Engineer: The target is alanine–tRNA ligase from Acinetobacter baumannii, possibly a single domain of it.
Target sequence: MIVLAGVEGDKVSLLASVASQYTANLKAGDIIKHLATELGGKGGGKPDLAQGGAPLNEKFGQVMAALPAWLEQK
Starting nanobody, residues counted sequentially from 1: QVQLVESGGGLVQAGGSLRLSCAASGSISNIYRMGWYRQAPGKQRELVAVIYNDGSTKYADSVEGRSTISSDNAKNTVYLQLSSLKPEDTAVYYCNALLVSRGRFFLMAQYWGQGTQVTVSS
Structures and rankings alike are computed here, so any change in binding is a forecast, not a measurement.

The starting nanobody is the current lead. The first step joins two mutations: arginine 33 to isoleucine in CDR1 and phenylalanine 106 to glutamine in CDR3. How does the pair fare?

Analyst: It comes out far behind in the prediction, so the starting nanobody remains the current lead. There, the binder's Arg33 forms a salt bridge with the target's Glu72, while Phe106 packs against Ala5, Met64 and Leu67. The double mutant has no dependable modelled placement, so its new contacts can't be read. Losing a positive charge beside Glu72 and putting a polar side chain among greasy ones could both hurt, but the step can't divide the blame.

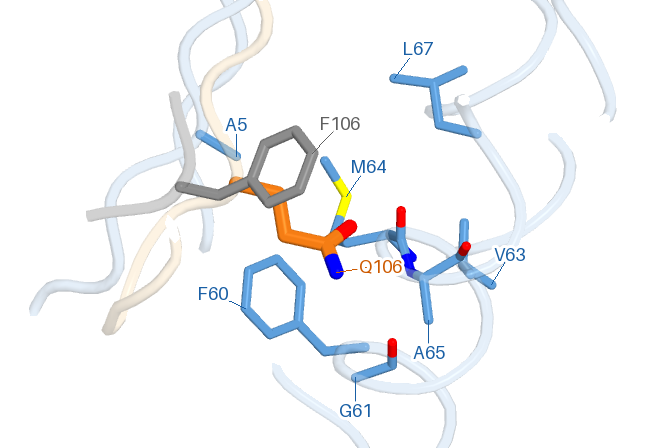
Phenylalanine 106 to glutamine, laid onto the earlier design's pose: old side chain gray, new one orange, and target residues, including Ala5, Phe60, Met64 and Leu67, blue. Only one of the repeated predictions is pictured each time, with dashes for its possible hydrogen bonds; the text goes by what most predictions agree on, which may be fewer bonds.

Engineer: Next, lysine 58 to arginine in CDR2, together with phenylalanine 105 to isoleucine in CDR3. What happens?

Analyst: The prediction puts it level with the current lead, which stays in place. Arg58 keeps the salt bridge that Lys58 makes with the target's Glu72, as expected when one positive charge replaces another. Phe105 packs on Leu4; Ile105 only grazes Leu4 and Ala5. That lighter contact brings no visible penalty in this pairing.

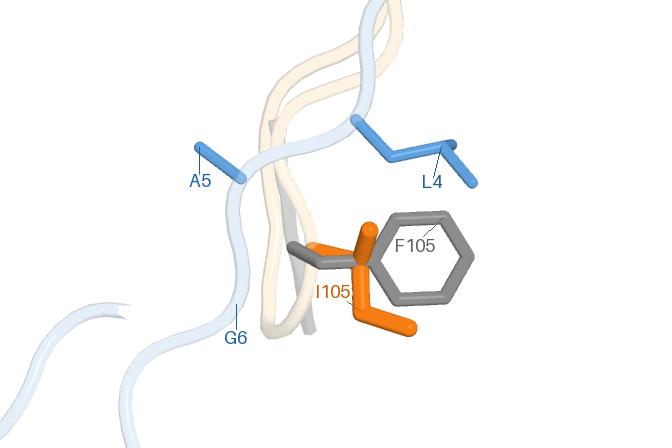
Phenylalanine 105 to isoleucine, with target residues Leu4, Ala5 and Gly6.

Engineer: Now a single mutation in CDR3: methionine 108 to tyrosine. Does it matter?

Analyst: This one is computed to be favorable, and it becomes the current lead. Met108 lies against the target's Met1, Val3, Leu67, Pro68 and Leu71, and its backbone hydrogen-bonds with that of Val3. Tyr108 keeps the backbone bond, packs on Val3, Met64, Leu67 and Pro68, and adds a side-chain hydrogen bond to the backbone of Met64. Nearby, Arg33 gains contact with Pro68, and Tyr37 gains a hydrogen bond to the backbone of Glu72. A likely reason is that tyrosine is both aromatic and polar, so it can pack and hydrogen-bond at once.

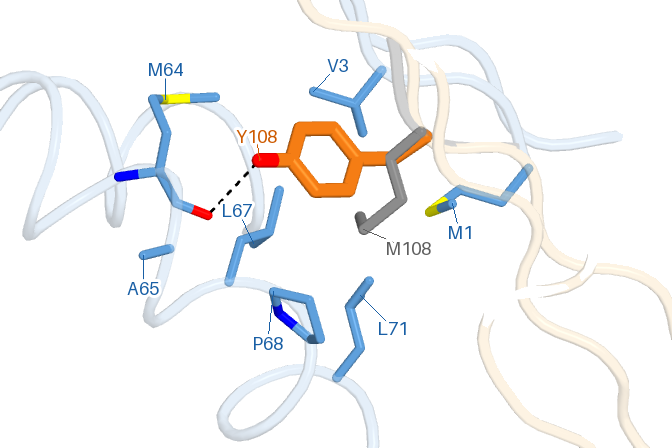
Methionine 108 to tyrosine, with target residues Met1, Val3, Met64, Ala65, Leu67, Pro68 and Leu71.

Engineer: With Tyr108 in place, take two more CDR3 mutations together: leucine 98 to proline and alanine 109 to serine. Where do they land?

Analyst: Behind the current lead, which is kept. Leu98 packs on the target's Pro68, whereas Pro98 makes no steady contact. Residue 109 brushes Met1 and Ile2 before and after. Arg33 also loses its contacts with Pro68, and Tyr37 its bond to Glu72, although Tyr32 gains a hydrogen bond to Glu72. The lost leucine contact may contribute, but the two mutations are not separated.

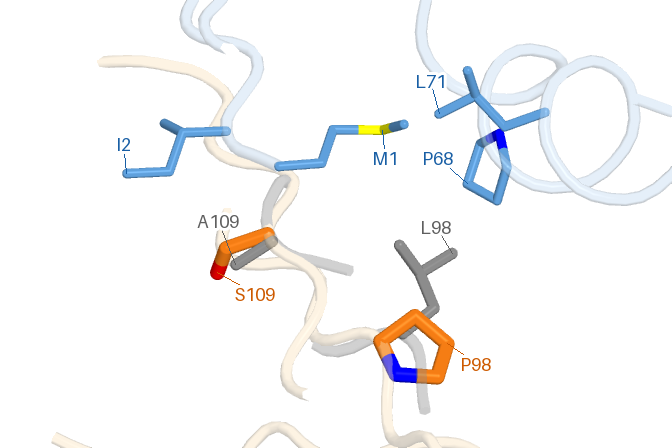
Leucine 98 to proline and alanine 109 to serine, with target residues Met1, Ile2, Pro68 and Leu71.

Engineer: Suppose residue 108 goes back, tyrosine 108 to methionine, while alanine 109 becomes glutamine. How does that compare?

Analyst: The pair is computed to be unfavorable, and the current lead keeps Tyr108 and Ala109. Met108 regains contact with the target's Met1 and Leu71 but gives up Met64, including the side-chain hydrogen bond to its backbone. Gln109 touches Met1 and Ile2 as lightly as Ala109 does. The lost polar contact is a plausible cause, though glutamine's share is unknown at this point.

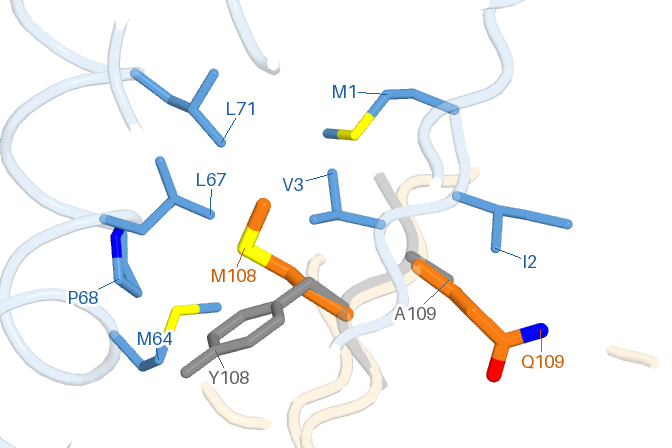
Tyrosine 108 to methionine and alanine 109 to glutamine, with target residues Met1, Ile2, Val3, Met64, Leu67, Pro68 and Leu71.

Engineer: Try the same alanine 109 to glutamine mutation with a different partner, tyrosine 52 to arginine in CDR2. What is the result?

Analyst: The pair comes out ahead in the prediction and becomes the current lead, so Arg52 and Gln109 join Tyr108. Tyr52 has a hydrogen bond to the target's Glu72; Arg52 replaces it with a salt bridge. Gln109 still makes only slight contact with Met1 and Ile2. A positive charge facing an acidic residue is the more visible explanation, but the gain belongs to the pair.

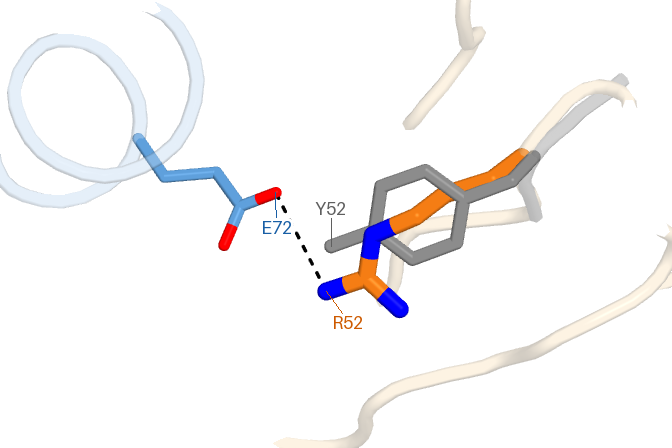
Tyrosine 52 to arginine, with target residue Glu72.

Engineer: Further along CDR3, consider arginine 102 to phenylalanine. Any effect?

Analyst: None to speak of: the two designs rank about equal, and the current lead is unchanged. Neither Arg102 nor Phe102 has steady contact with the target, so swapping charge for an aromatic ring probably has little to act on.

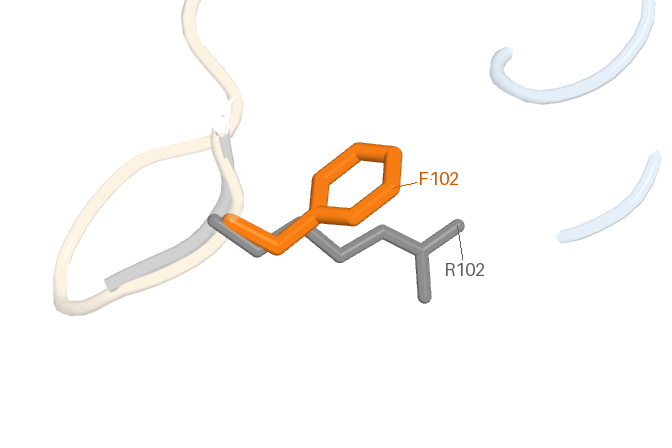
Arginine 102 to phenylalanine, with no target residue close enough to be drawn.

Engineer: Here is tyrosine 108 to methionine again, this time alone, with Arg52 and Gln109 present. What does the prediction say?

Analyst: It falls far behind, and Tyr108 stays in the current lead. Met108 still packs broadly, on the target's Met1, Val3, Leu67, Pro68 and Leu71, and keeps the backbone bond to Val3. What goes is the contact with Met64, side-chain hydrogen bond included. Tyr37's bond to Glu72, Arg45's packing on Asn25 and Phe106's on Phe60 disappear too. With no second mutation to confuse matters, greasy packing alone seems a poor substitute for tyrosine.

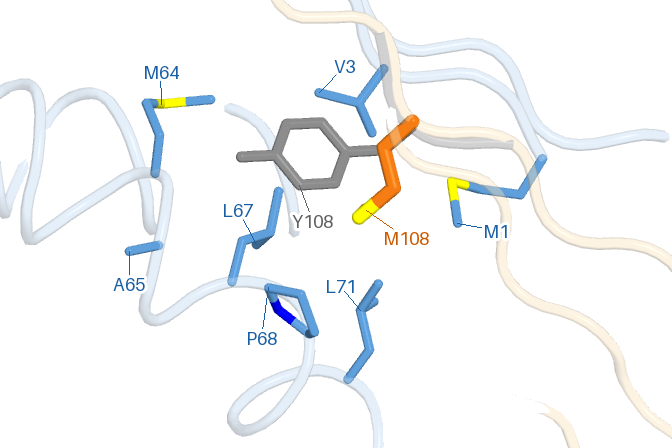
Tyrosine 108 to methionine, with target residues Met1, Val3, Met64, Ala65, Leu67, Pro68 and Leu71.

Engineer: Two neighbors change in the next step: leucine 107 to tyrosine and tyrosine 108 to serine. How do they do?

Analyst: Far behind the current lead, which is retained. Leu107 packs on the target's Leu4, and Tyr108 has its usual packing and hydrogen bonds. The variant yields no pose firm enough to show what replaces them. Serine is small and could hardly fill tyrosine's place, but this step alone can't exclude a problem at residue 107.

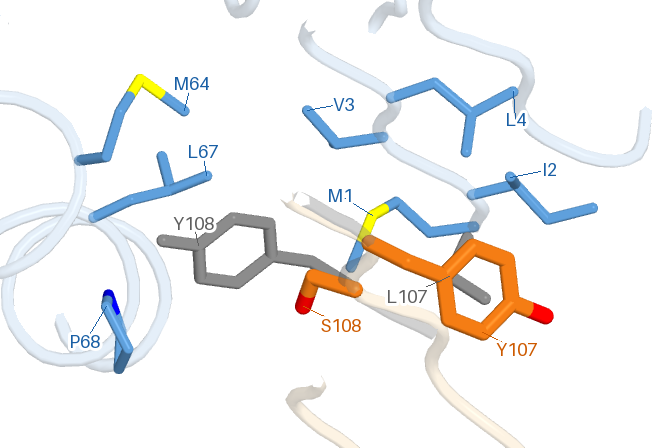
Leucine 107 to tyrosine and tyrosine 108 to serine, with target residues Met1, Ile2, Val3, Leu4, Met64, Leu67 and Pro68.

Engineer: What about lysine 58 to arginine combined with tyrosine 108 to isoleucine?

Analyst: That combination is computed to be strongly unfavorable; the current lead stands. Arg58 preserves the salt bridge to the target's Glu72. Ile108 keeps the backbone bond to Val3 and packing on Leu67 and Pro68, but loses side-chain contact with Val3 and Met64. Phe106 also leaves Phe60. Isoleucine lacks the polar group for the Met64 bond, a probable factor, though two mutations are in play.

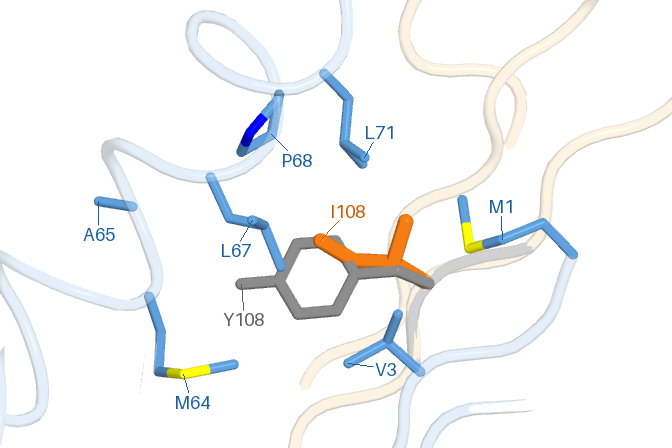
Tyrosine 108 to isoleucine, from the step that also changes lysine 58, with target residues Met1, Val3, Met64, Ala65, Leu67, Pro68 and Leu71.

Engineer: Cut the side chain right back, then: tyrosine 108 to alanine, on its own. Where does it rank?

Analyst: Behind, so the current lead holds. Ala108 retains the backbone bond to the target's Val3 but none of tyrosine's side-chain contacts. Phe106 shifts from Phe60 to Leu67. Alanine is probably too small to replace the lost packing.

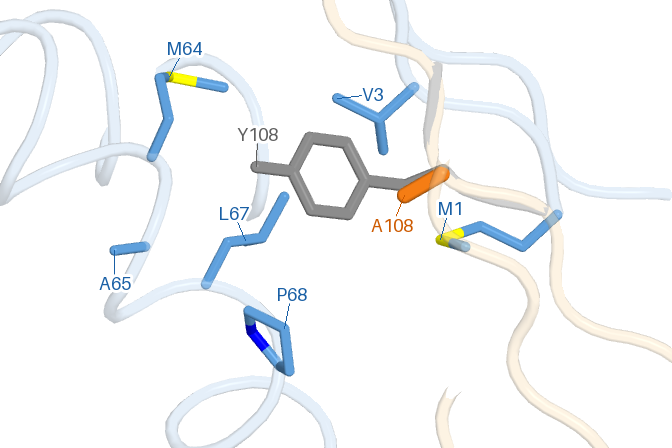
Tyrosine 108 to alanine, with target residues Met1, Val3, Met64, Ala65, Leu67 and Pro68.

Engineer: Leucine 107 to tyrosine can also be taken alone. What does it do?

Analyst: It makes no clear difference, and Leu107 remains in the current lead. Leu107 packs on the target's Leu4; Tyr107 does so too and adds Ile2, without a predicted benefit. Since this mutation is tolerated alone, the heavy loss seen with Ser108 points to the serine or to the combination.

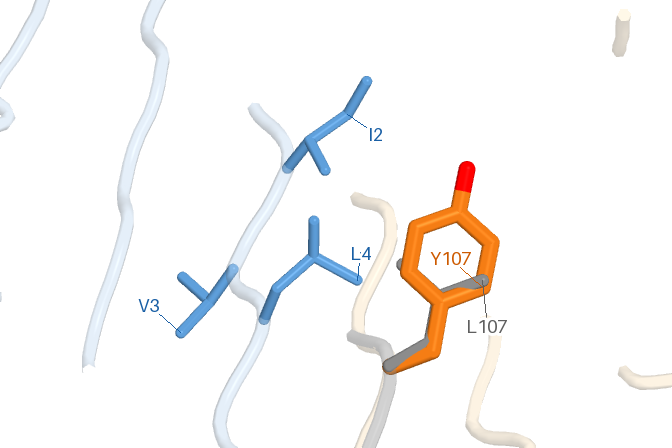
Leucine 107 to tyrosine, with target residues Ile2, Val3 and Leu4.

Engineer: Next come arginine 33 to glutamine in CDR1 and tyrosine 108 to phenylalanine in CDR3. What is the outcome?

Analyst: The double mutant ranks behind, leaving the current lead as it was. Phe108 packs on the same four target residues as Tyr108 but loses the side-chain hydrogen bond to Met64's backbone. Gln33 has a hydrogen bond to Glu72 in place of Arg33's salt bridge, and loses contact with Pro68. Tyr37's bond to Glu72 goes as well. Both swaps remove polar or charged interactions, a likely reason, but their shares stay unknown.

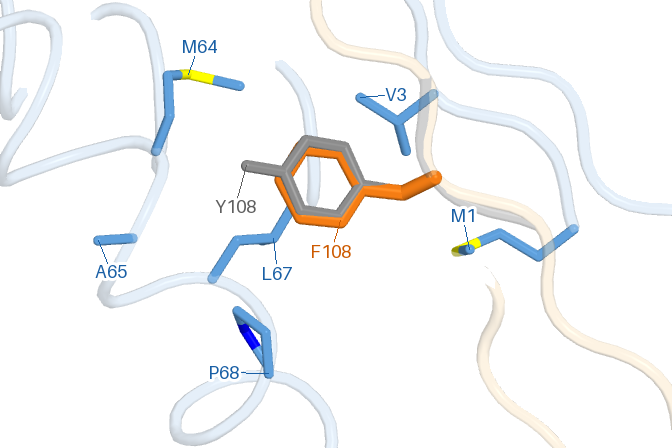
Tyrosine 108 to phenylalanine, with target residues Met1, Val3, Met64, Ala65, Leu67 and Pro68.

Engineer: And arginine 33 to valine with tyrosine 108 to leucine?

Analyst: Also computed to be unfavorable, with no change to the current lead. Val33 merely grazes the target's Glu72, where Arg33 has a salt bridge. Leu108 packs on Met1, Leu67, Pro68 and Leu71 but loses Met64, and Lys58's salt bridge to Glu72 vanishes. Uncharged valine can't answer the acidic Glu72, which may explain part of the drop.

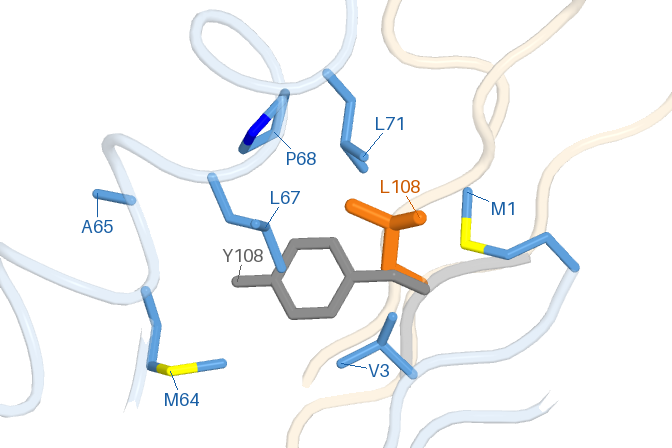
Tyrosine 108 to leucine, from the step that also changes arginine 33, with target residues Met1, Val3, Met64, Ala65, Leu67, Pro68 and Leu71.

Engineer: Back in CDR1, consider tyrosine 32 to aspartate alone. How does it fare?

Analyst: It comes out ahead, and Asp32 enters the current lead. Yet the contacts don't explain why. Tyr32 packs on the target's Pro68, while Asp32 scarcely reaches it. Arg33 loses its hydrogen bond to Pro68's backbone, and Lys58 its salt bridge with Glu72.

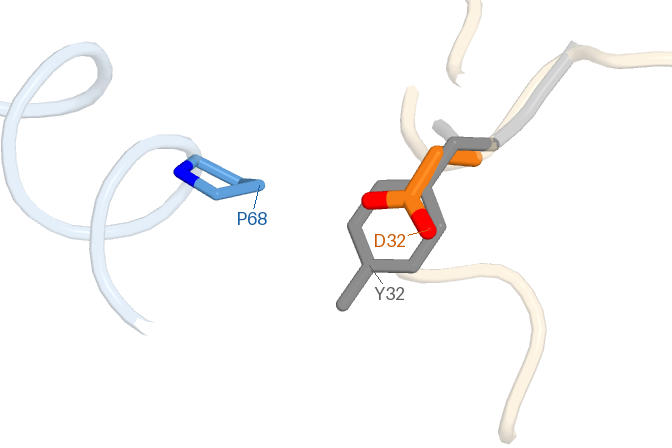
Tyrosine 32 to aspartate, with target residue Pro68.

Engineer: Residue 102 gets another aromatic: arginine 102 to tryptophan. Does that change anything?

Analyst: No, the ranking is about the same, and the current lead keeps Arg102. Tryptophan, like arginine, finds no steady contact with the target, so its size probably goes unused.

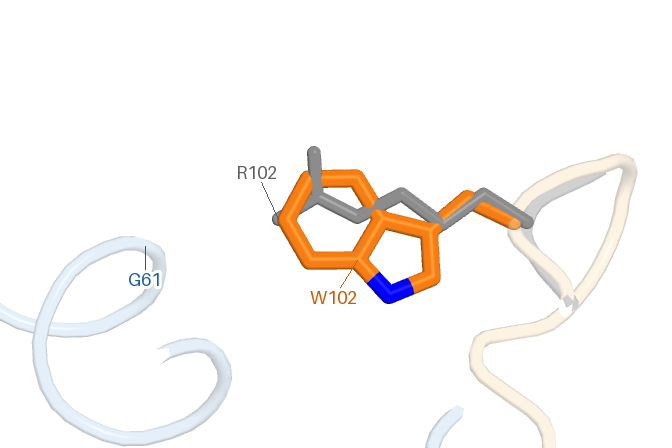
Arginine 102 to tryptophan, with target residue Gly61.

Engineer: Now tyrosine 108 to isoleucine without the lysine 58 change, in the background carrying Asp32. What follows?

Analyst: The mutation is again computed to be unfavorable, so Tyr108 stays in the current lead. Ile108 packs on the target's Leu67 and Pro68 and keeps the backbone bond to Val3, but loses Met64. Phe106 loses Phe60. Isoleucine alone is thus enough to set the design back, plausibly because it is neither aromatic nor polar.

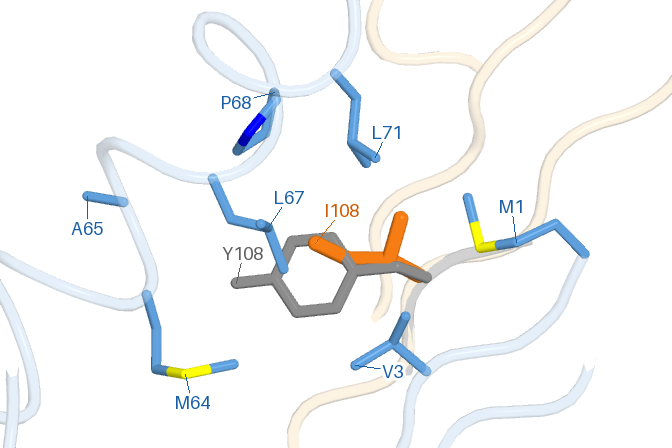
Tyrosine 108 to isoleucine on its own, with target residues Met1, Val3, Met64, Ala65, Leu67, Pro68 and Leu71.

Engineer: And tyrosine 108 to valine?

Analyst: Behind as well; the current lead is untouched. Val108 keeps the backbone bond to the target's Val3, but its side chain packs only on Leu67, and Phe106 again loses Phe60. The smaller, nonpolar side chain likely leaves too much of tyrosine's contact unfilled.

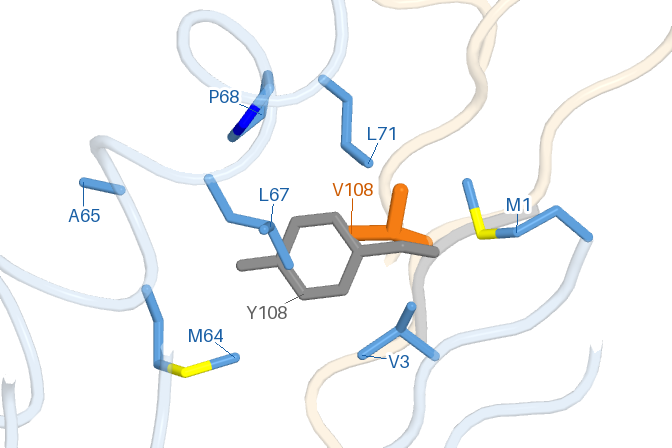
Tyrosine 108 to valine, with target residues Met1, Val3, Met64, Ala65, Leu67, Pro68 and Leu71.

Engineer: One more pair: arginine 52 to glycine in CDR2 and tyrosine 108 to leucine in CDR3. Where does it end up?

Analyst: Far behind in the prediction, and the current lead survives. Gly52 has no steady contact, so Arg52's salt bridge to the target's Glu72 is gone, though Lys58 regains one. Leu108 packs on Leu67, Pro68 and Leu71 but loses Val3 and Met64. Losing a charge and a polar aromatic together probably hurts, in proportions this step can't reveal.

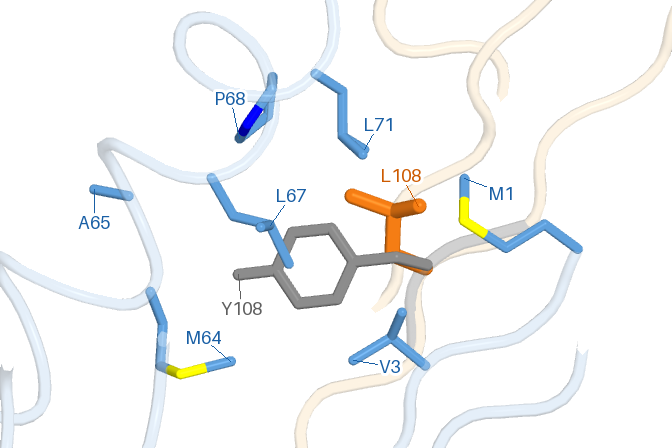
Tyrosine 108 to leucine, from the step that also changes arginine 52, with target residues Met1, Val3, Met64, Ala65, Leu67, Pro68 and Leu71.

Engineer: Which design stands at the end?

Analyst: The one carrying Asp32, Arg52, Tyr108 and Gln109. It is predicted to rank far ahead of the starting nanobody, with a confident modelled interface.
Final design: QVQLVESGGGLVQAGGSLRLSCAASGSISNIDRMGWYRQAPGKQRELVAVIRNDGSTKYADSVEGRSTISSDNAKNTVYLQLSSLKPEDTAVYYCNALLVSRGRFFLYQQYWGQGTQVTVSS

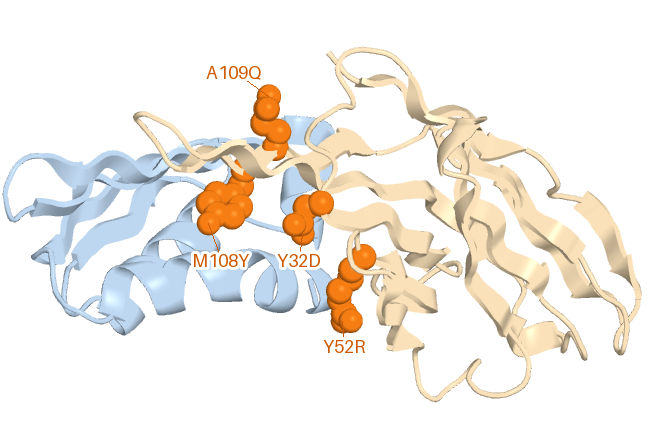
The whole final complex, target pale blue and nanobody pale orange, with the side chains that differ from the start as orange spheres.

Engineer: So what does this target want from a binder?

Analyst: The predictions favor a CDR3 that runs its backbone along the target's first strand, with residues 106, 108 and 110 bonding to Ala5, Val3 and Met1. Position 108 matters most clearly. It wants tyrosine, which packs on Val3, Met64, Leu67 and Pro68 and also hydrogen-bonds to Met64's backbone. Methionine, isoleucine, valine and alanine each rank behind it when tested alone; phenylalanine, leucine and serine do so only in pairs.

Around Glu72, positive charge looks right. Arginine at 33 and 52 supplies salt bridges, and the steps that remove either one rank behind, though always alongside another mutation. At 58, lysine and arginine can both serve, but the final design shows no salt bridge there.

Greasy side chains suit 98 and 106, facing Pro68 and Leu71, and Phe60 and Met64, respectively; the evidence against proline at 98 and glutamine at 106 comes from pairs. Position 107 accepts leucine or tyrosine against Leu4, and 105 seems to tolerate isoleucine in place of phenylalanine. Aspartate at 32 is favored for reasons the contacts don't show, while glutamine at 109 is untested alone in its favorable setting.

What to avoid is trading Tyr108 for a purely greasy side chain, stripping charge from around Glu72, or expecting bulk at 102 to help where it finds no steady contact.